# Designing a minibinder against a WbuC-family cupin

This site poses a mixed chemical problem. An exposed strand offers backbone hydrogen bonds, a neighboring helix places small nonpolar side chains among glutamines and glutamates, and nearby loops present proline and phenylalanine rings. A binder must cover these surfaces while compensating for the water it strips from polar groups.

The target was a bacterial cupin fold metalloprotein of the WbuC family: MAAVTYFPGADLIVITPALLAQVKQAAAEEPLRRARLCLHPGPADPLHEMVVAFCRDAYLRPHRHRGKSESFHIIEGELDVIFFDDSGRITRRLELGPVGSGRAFFYRLASHAWHTIVLRTETAVIHETTNGPFNPADCEFAPWSPAPGDRAAVAAFMQRLTQ

The starting binder had 85 residues: GMTREEIKERARELIDEVKEEDPDFDFEIDEEDFESLVNRMALFGVDVVLRAERGTINGLEYYLFYFKDSDGKENKLAVFAEDPV

A model of the two together, with the target as the first chain:
């Protein structure tokens, strides 16, 4: 499944409401139902920083990282980060929202725990930071998770996560 | 700026050029992903699509498209063979 990703390519990048609106519109039009604005110059850069917009129906396949960390800062909307054991049983749920919402608004994960997100609002926007360079071997998809092409299984799985 | 159809035609030309210059590069952009590429350029506003090149990072293949927006600023769009999570 291919991904279309935007790199502004400037030394100074200022995130404005107009730019966020464009990233959210891109997410609405993307088959993956999410879109990235990459602040780093390219996939080889050692520091990856992204503004990411999600639609509620976006499926982030449960996964874990090898040797990398990630941080999420919630800019808009509400979402849960869901952790799983090796059997796919939910072990922890973090309820997140923006600063001022009363929810936690930032997390950093440095372990290889199985995780995904599920939105509570129709859209959400985050700032994400992770290690580069990009390497597909550093991301493992959970074998118990539905394949993205099995739309019925994905829908049932995501519905279960929102209970 | 460029119309959606002008972007489409230019992007096809550039993809063909990349393939001619590097016949071992075997990542094919399917129809759905090509439409996504064109939509994204149209959404951000394109004065001219300058060039494309192929790239590979740790086995992940991608196309990289360079374009100028209406402010004359050079921007990049990448189409990765899979989502670089």
């Amino acid at each position: 499944m291919a991904a279309v990703t935007y790199f502004p390519g400037a030394d100074l990048i200022v995130i404005t409401p107009a730019l966020l609106a464009q990233v959210k519109q891109a997410a609405a039009e993307e088959p993956l139902r999410r879109a990235r604005l990459c602040l780093h110059p390219g996939p080889a850069d050692p520091l990856h920083e992204m503004v990411v917009a999600f639609c509620r129906d976006a499926y982030l396949r449960p996964h874990r990282h090898r040797g990398k960390s990630e941080s999420f800062h919630i800019i808009e909307g509400e979402l849960d980060v869901i952790f799983f054991d090796d059997s796919g049983r939910i072990t922890r749920r973090l309820e997140l929202g923006p600063v001022g919402s009363g929810r936690a608004f930032f997390y950093r994960l440095a372990s290889h725990a199985w995780h995904t997100i599920v939105l509570r609002t129709e859209t959400a926007v985050i700032h994400e930071t992770t290690n580069g360079p990009f390497n597909p071997a550093d991301c493992e998809f959970a074998p118990w998770s539905p394949a993205p092409g099995d739309r019925a299984a994905v829908a049932a799985f995501m519905q279960r996560l929102t209970q | 700026g460029m119309t959606r159809e002008e972007i489409k035609e230019r992007a096809r030309e550039l993809i063909d050029e990349v393939k001619e210059e590097d016949p071992d590069f075997d990542f094919e952009i399917d129809e759905e992903d090509f439409e996504s590429l064109v939509n994204r350029m149209a959404l951000f506003g394109v004065d001219v699509v300058l060039r494309a090149e192929r790239g590979t990072i740790n086995g992940l293949e991608y196309y990289l498209f360079y374009f100028k927006d209406s402010d004359g600023k050079e921007n990049k769009l990448a189409v990765f063979a899979e989502d670089p999570v």

All structures and outcomes below were computed, and none was checked by experiment.

In the starting model, the binder's second helix lay against the target helix, and its third strand and the following loop paired with target A3, T5 and F7. A script made each variant by editing the best design so far, called the template. Edits always refer to the binder, and target residues are marked as such.

## Variant 1: S36T, L43E, I57F, F80Q

Binder S36 hydrogen-bonded to target E30, and binder L43 rested on target Q22, Q25 and A26. Binder I57 touched target P43, A44 and F134, while binder F80 covered target T5, F7 and P43. Together, the edits were expected to weaken the complex.

Binder E43 now sat near the like charge of target E29, a plausible source of repulsion. Binder T36 lost the hydrogen bond, F57 traded target F134 for P133, and binder Q80 kept only its backbone pairing. No single cause could be isolated.

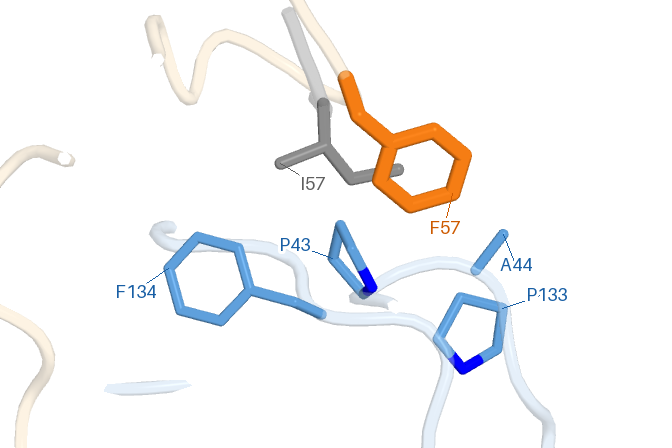
Binder edit I57F is shown with the old side chain gray, the new one orange, and target P43, A44, P133 and F134 blue. These views use one predicted model apiece and draw its polar contacts as dashes; the text follows the consensus of the predictions, so the two can differ.

## Variant 2: R40N, A78S

Binder R40 touched target V4 and A26, bonded to the V4 backbone and formed a salt bridge with target E30. Binder A78 paired with target T5 and touched F7. In the predictions, these edits appeared to compromise binding.

Binder N40 still reached target V4 and E30 but not A26, and binder S78 lost target F7. Small polar side chains probably covered these nonpolar surfaces less well.

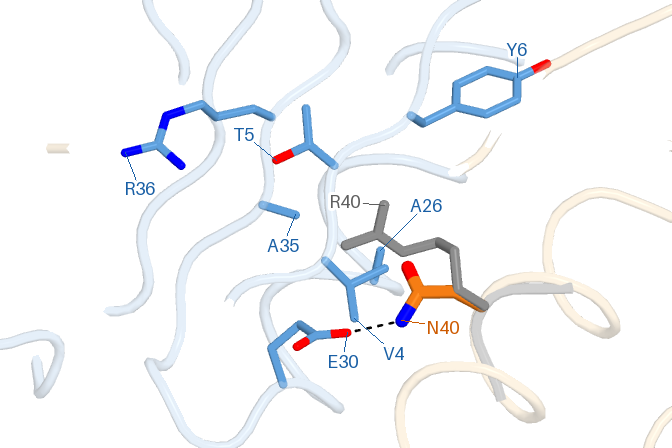
Binder edit R40N is shown near target V4, A26 and E30.

## Variant 3: A81W, E82I

Binder loop residues A81 and E82 only grazed target M1 and A2, with E82 also brushing target P136. Introducing tryptophan and isoleucine sharply lowered the predicted affinity.

The binder could not be placed reliably, so no contacts explain the result. Added bulk just beyond the paired strand may have been hard to accommodate.

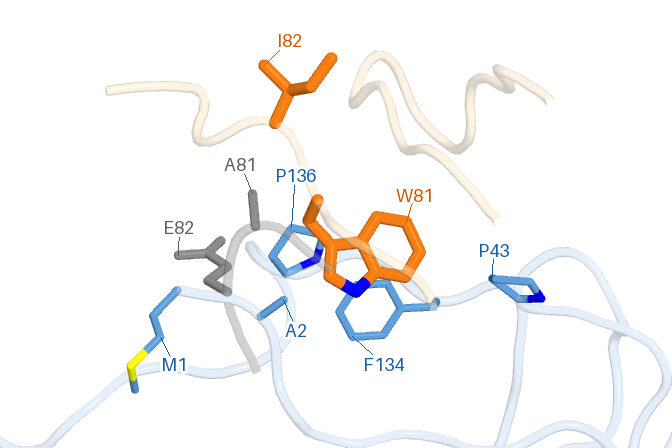
Binder edits A81W and E82I are shown with target M1, A2 and P136.

## Variant 4: N58H, K73R, A78L, E82P

Binder N58 hydrogen-bonded to the backbone of target F134, and binder A78 lay against target F7. Binder K73 had no lasting contact, and E82 only marginal ones. These changes decreased the modelled affinity.

Binder H58 touched target N135 and P136 but lacked the hydrogen bond. Binder L78 reached target P43, while binder Y62 and F80 lost packing, and R73 and P82 made no stable contact. The lost bond or the rearranged packing could have been responsible.

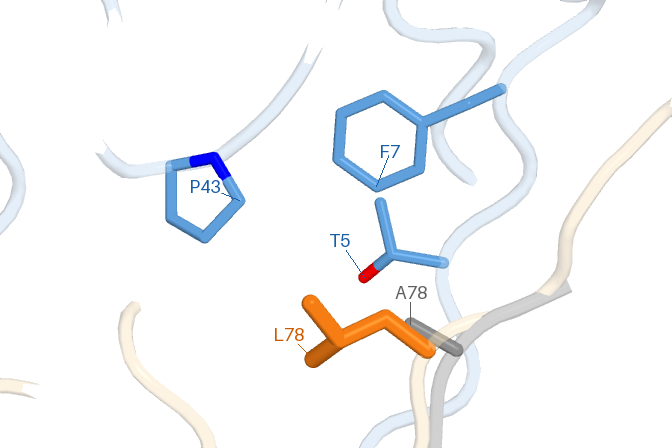
Binder edit A78L is shown beside target T5, F7 and P43.

## Variant 5: L43K, N75R, K76I, F80L

Binder L43 lay on the target helix, and N75 hydrogen-bonded to target Y6. The backbones of binder K76 and F80 paired with target F7 and A3. The prediction put this variant far behind the template.

Binder I76 and L80 now paired with target Y6 and A2, so the strand register had slipped by one residue, and binder R75 moved onto target F7. Because strand side chains alternate faces, such a slip changes their partners. That probably outweighed a new salt bridge between binder K43 and target E29.

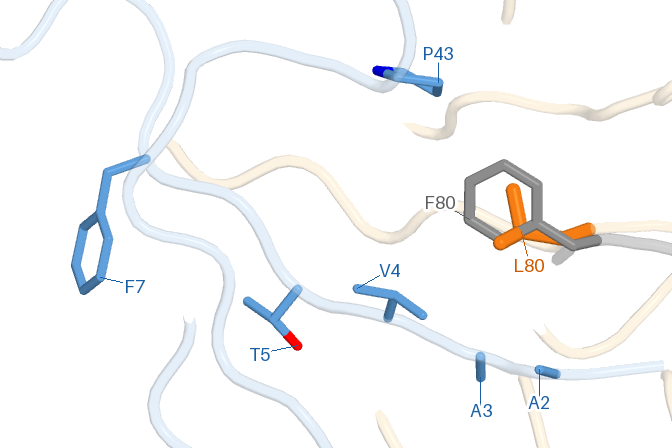
Binder edit F80L is shown with target A2, A3, T5, F7 and P43.

## Variant 6: L64E, N75P

Binder L64 had no persistent partner, while N75 both touched and hydrogen-bonded to target Y6. This pair was computed to be affinity-enhancing and gave the new template.

Binder P75 gave up the hydrogen bond but lay against target Y6 and P8, whereas binder E64 remained unengaged. Proline may have supplied a nonpolar surface while stiffening the entry to the pairing strand, although neither edit was tried alone.

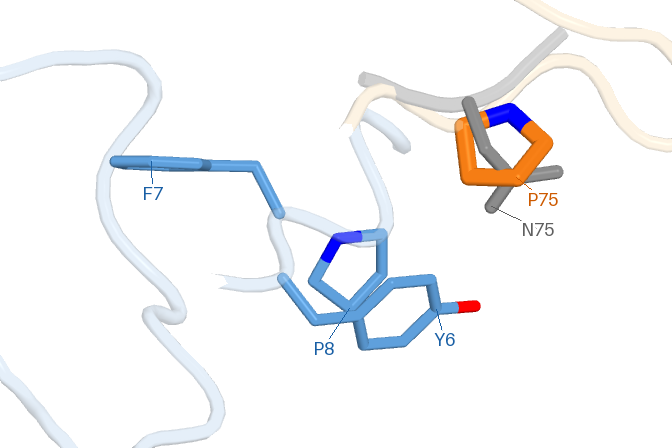
Binder edit N75P is shown beside target Y6, F7 and P8.

## Variant 7: V46A, V85F

Binder V46 made no lasting contact, and the terminal V85 touched target R36. The edits were expected to strengthen the complex, and both were carried forward.

Binder F85 still touched target R36, and binder A46 found no partner. Elsewhere, binder R40 gained a salt bridge to target E29 but lost its bond to target V4, and binder L43 gained a backbone hydrogen bond to target Q22. An aromatic ring can cover arginine more broadly than valine can, but the contacts did not settle the cause.

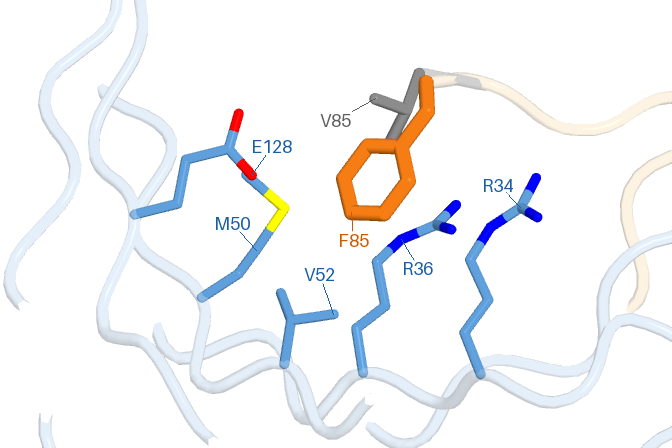
Binder edit V85F is shown near target R34, R36 and M50.

## Variant 8: E74L, P84K

Binder E74 brushed target P8, and binder P84 rested on target F134. In the model these edits appeared neutral, so the template was retained.

Binder L74 remained peripheral, while K84 extended across target F134, P136 and F141. The cost of ordering a flexible lysine may have offset the added contact.

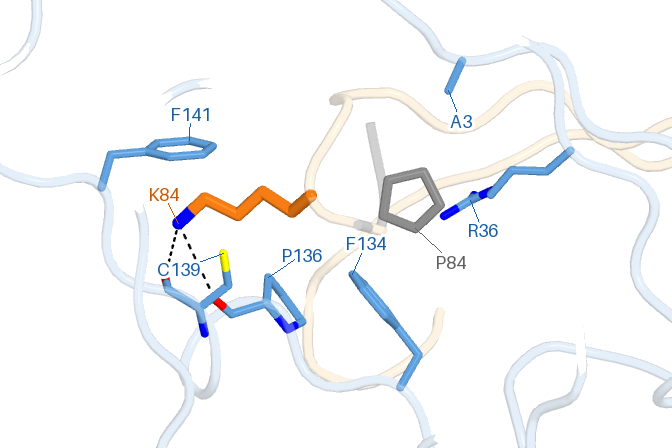
Binder edit P84K is shown with target F134, P136 and F141.

## Variant 9: K76R, A78P

Binder K76 and A78 paired through their backbones with target F7 and T5, and K76 also bonded to target P41. Introducing these edits greatly lowered the predicted affinity.

Both pairings disappeared. Binder R76 kept only the bond to target P41, and binder P78 merely grazed target V4. Proline has no amide hydrogen to donate, which makes it the likelier culprit within a paired strand.

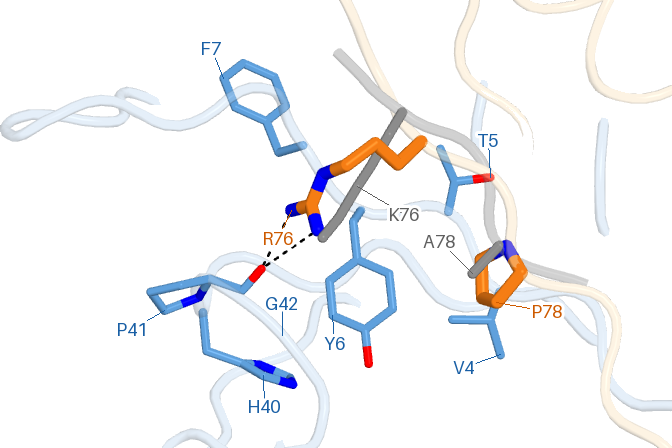
Binder edits K76R and A78P are shown with target V4, T5, F7 and P41.

## Variant 10: L43F, I57V

Binder L43 touched target Q22, Q25 and A26, with a backbone hydrogen bond to Q22. Binder I57 touched target P43, A44 and F134. The two changes decreased the computed affinity.

Binder V57 kept the same partners, but F43 lost both the hydrogen bond and target A26. The ring probably fitted this helix surface less well than a branched aliphatic chain.

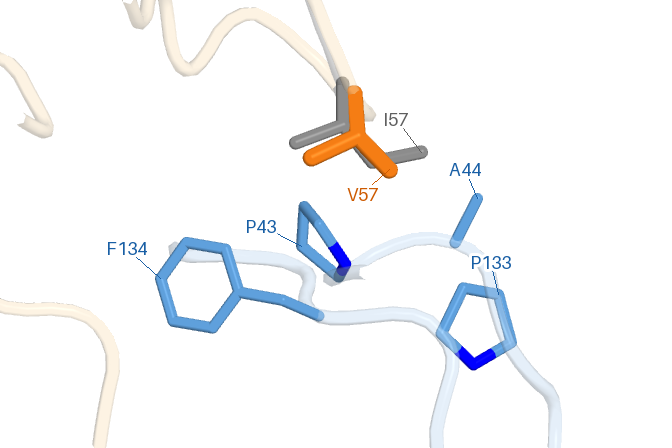
Binder edit I57V is shown beside target P43, A44 and F134.

## Variant 11: E32K, D33E, Y62F, E64R

Binder E32 touched target P31, and binder D33 touched target A2. Binder Y62 lay on target P43, which binder E64 only skimmed. This variant was predicted to fall far behind the template.

Binder K32 kept its contact, but E33 and R64 had no stable partner and F62 scarcely reached target P43. These modest losses did not fully explain so large a drop. Replacing two acids with bases may also have disturbed the electrostatics.

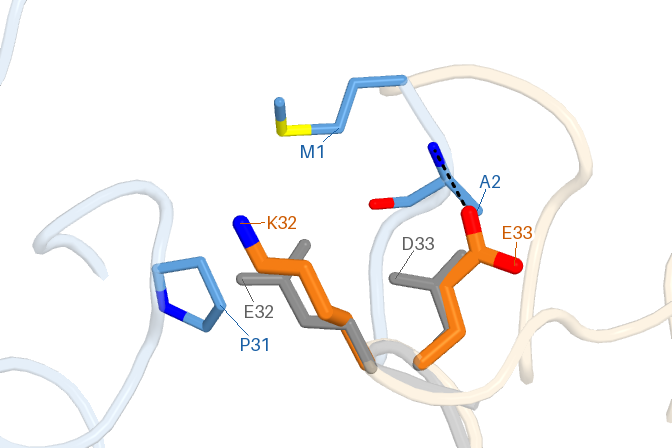
Binder edits D33E and E32K are shown with target M1, A2 and P31.

## Variant 12: I57V, A78L

Binder I57 sat on target P43, A44 and F134, while binder A78 paired with target T5 and touched F7. The combination was modelled as affinity-neutral and was not kept.

Those contacts survived, and binder L78 added target P43. Both edits therefore seemed tolerable, which pointed toward L43F as the liability in variant 10 and away from A78L alone in variant 4.

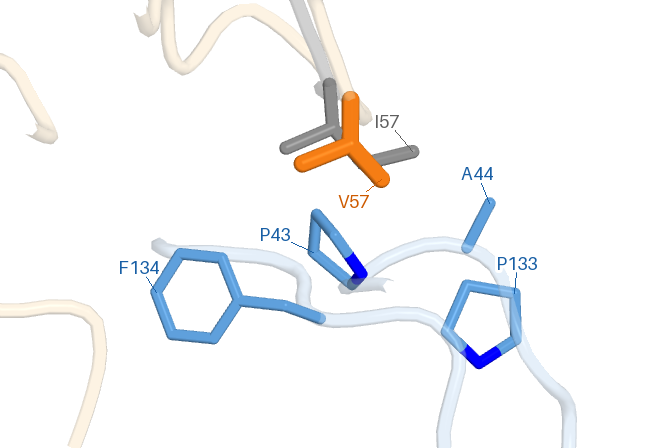
Binder edit I57V is shown with target P43, A44, P133 and F134.

## Variant 13: R40L, L60W

Binder R40 formed salt bridges with target E29 and E30 and lay over V4 and A26. Binder L60 touched target F134. The edits were expected to leave the strength of the complex about unchanged, and the template stayed.

Binder L40 touched target V4, A26 and E30, binder W60 added target P136, and binder N39 hydrogen-bonded to target E29. The salt bridges thus seemed replaceable, provided the nonpolar patch remained covered.

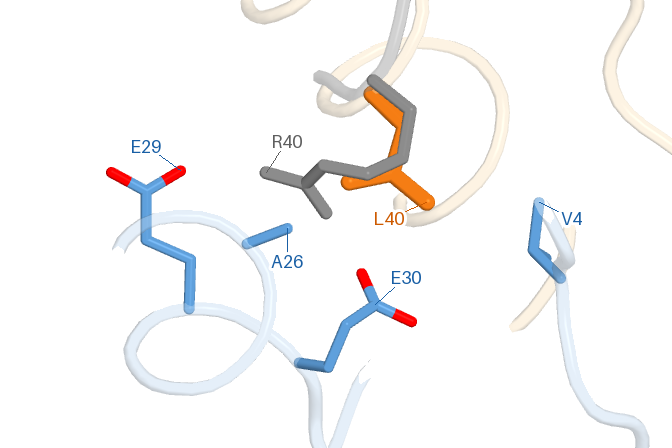
Binder edit R40L is shown near target V4, A26, E29 and E30.

## Variant 14: A78V, F80N, E82P, P84E

Binder A78 and F80 paired with the target strand, and both touched target F7. Binder E82 grazed target M1, and binder P84 touched target F134. In the predictions, the edits appeared to boost binding, and all four entered the template.

Binder V78 and N80 preserved the pairing despite the loss of the ring's packing, and the tail shifted. Binder A81 paired with target A3, while binder P82 touched target F134 and made a backbone hydrogen bond to R36. Binder E84 made one to target H48 and lay against target M50, E128 and T130.

The reseated tail probably compensated for bringing an acid near target E70 and E128. E82P had found no partner in variant 4, so its role seemed to depend on its neighbors.

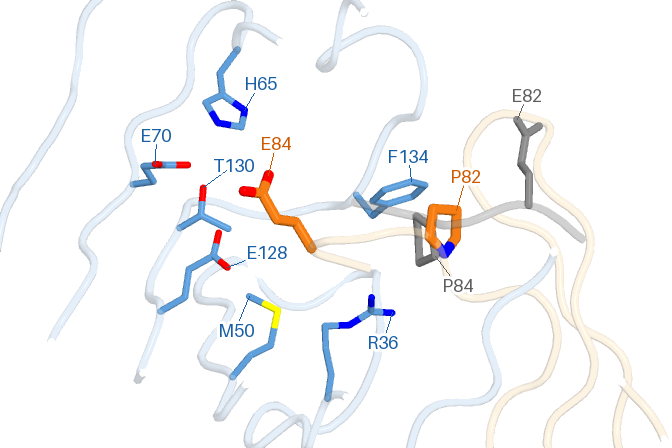
Binder edits P84E and E82P are shown with target R36, M50, E128 and F134, with the old binder laid onto the new pose.

## Variant 15: G55E, I57V

Binder G55 had no regular contact, and I57 now touched target P43 and A44. Introducing these edits kept the predicted affinity about level, and neither was adopted.

Binder E55 found no partner, V57 retained only target P43, and binder E84 gained a hydrogen bond to target H65. Valine again seemed an adequate substitute at position 57.

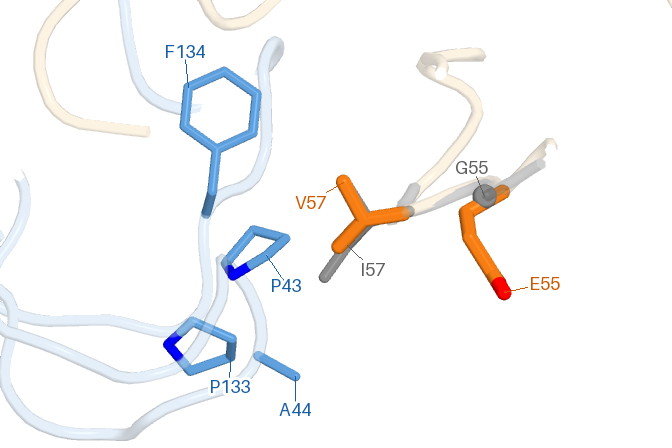
Binder edits I57V and G55E are shown with target P43, A44 and F134.

## Variant 16: R40M, L43I

Binder R40 covered target V4 and A26 while bridging to E29 and E30. Binder L43 rested on target Q22, Q25 and A26. The prediction placed this variant ahead of the template, which it replaced.

Binder M40 lay against target V4, A26 and E30, and binder I43 kept leucine's contacts. Binder N39 bonded to target E29, binder F44 reached target V23, and binder E84 gained target H65 while losing M50. The two helices may have nested more closely, though the gain could not be assigned to either edit.

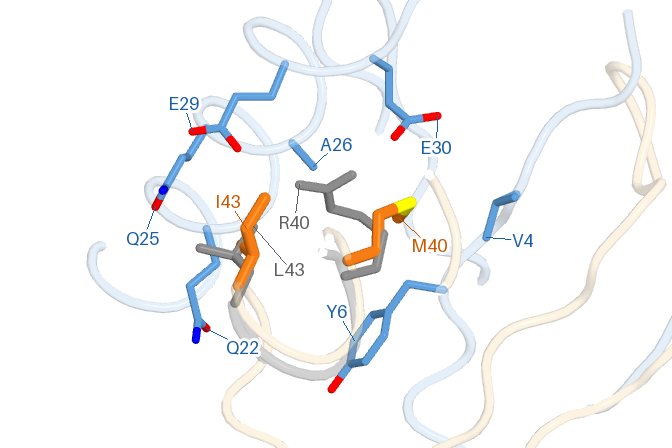
Binder edits R40M and L43I are shown with target V4, Q22, Q25, A26 and E30.

## The final design

Variant 16 was the best overall and was predicted to bind far better than the start. It carried R40M, L43I, V46A, L64E, N75P, A78V, F80N, E82P, P84E and V85F, and its interface was modelled with confidence.

Final sequence: GMTREEIKERARELIDEVKEEDPDFDFEIDEEDFESLVNMMAIFGADVVLRAERGTINGLEYYEFYFKDSDGKEPKLVVNAPDEF

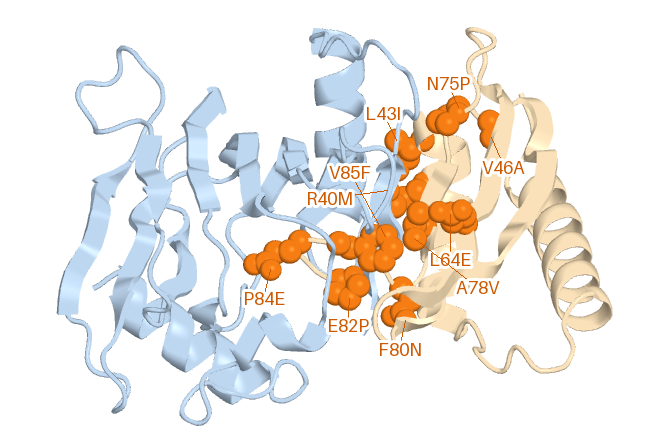
The final complex is shown with the target pale blue, the binder pale orange, and side chains that differ from the start as orange spheres.

## What this target wants from a binder

The predictions favored unbroken backbone pairing of binder positions 76, 78, 80 and 81 with target F7, T5 and A3. Position 78 accepted alanine, valine or leucine, and proline suited position 75, just before the strand. Position 80 needed no ring once the tail shifted, with binder F85 then covering target F7, P43 and F134. In that tail, binder P82 and E84 supplied hydrogen bonds, and D83 formed salt bridges with target R34 and R36.

Along the helix, the favored design had methionine at binder position 40 over target V4 and A26, a branched aliphatic residue at 43 and phenylalanine at 44, with binder S36 and N39 bonding to the target glutamates. Against the target loops, it kept binder N58 and Y62, and position 57 accepted isoleucine or valine.

The disfavored variants included proline inside the pairing strand, a slipped register, small polar residues at binder positions 40 and 78, charged or aromatic residues at 43, bulky nonpolar residues at 81 and 82, and charge reversals at 32 and 64. Since every variant combined edits, these preferences remain inferences about predicted binding.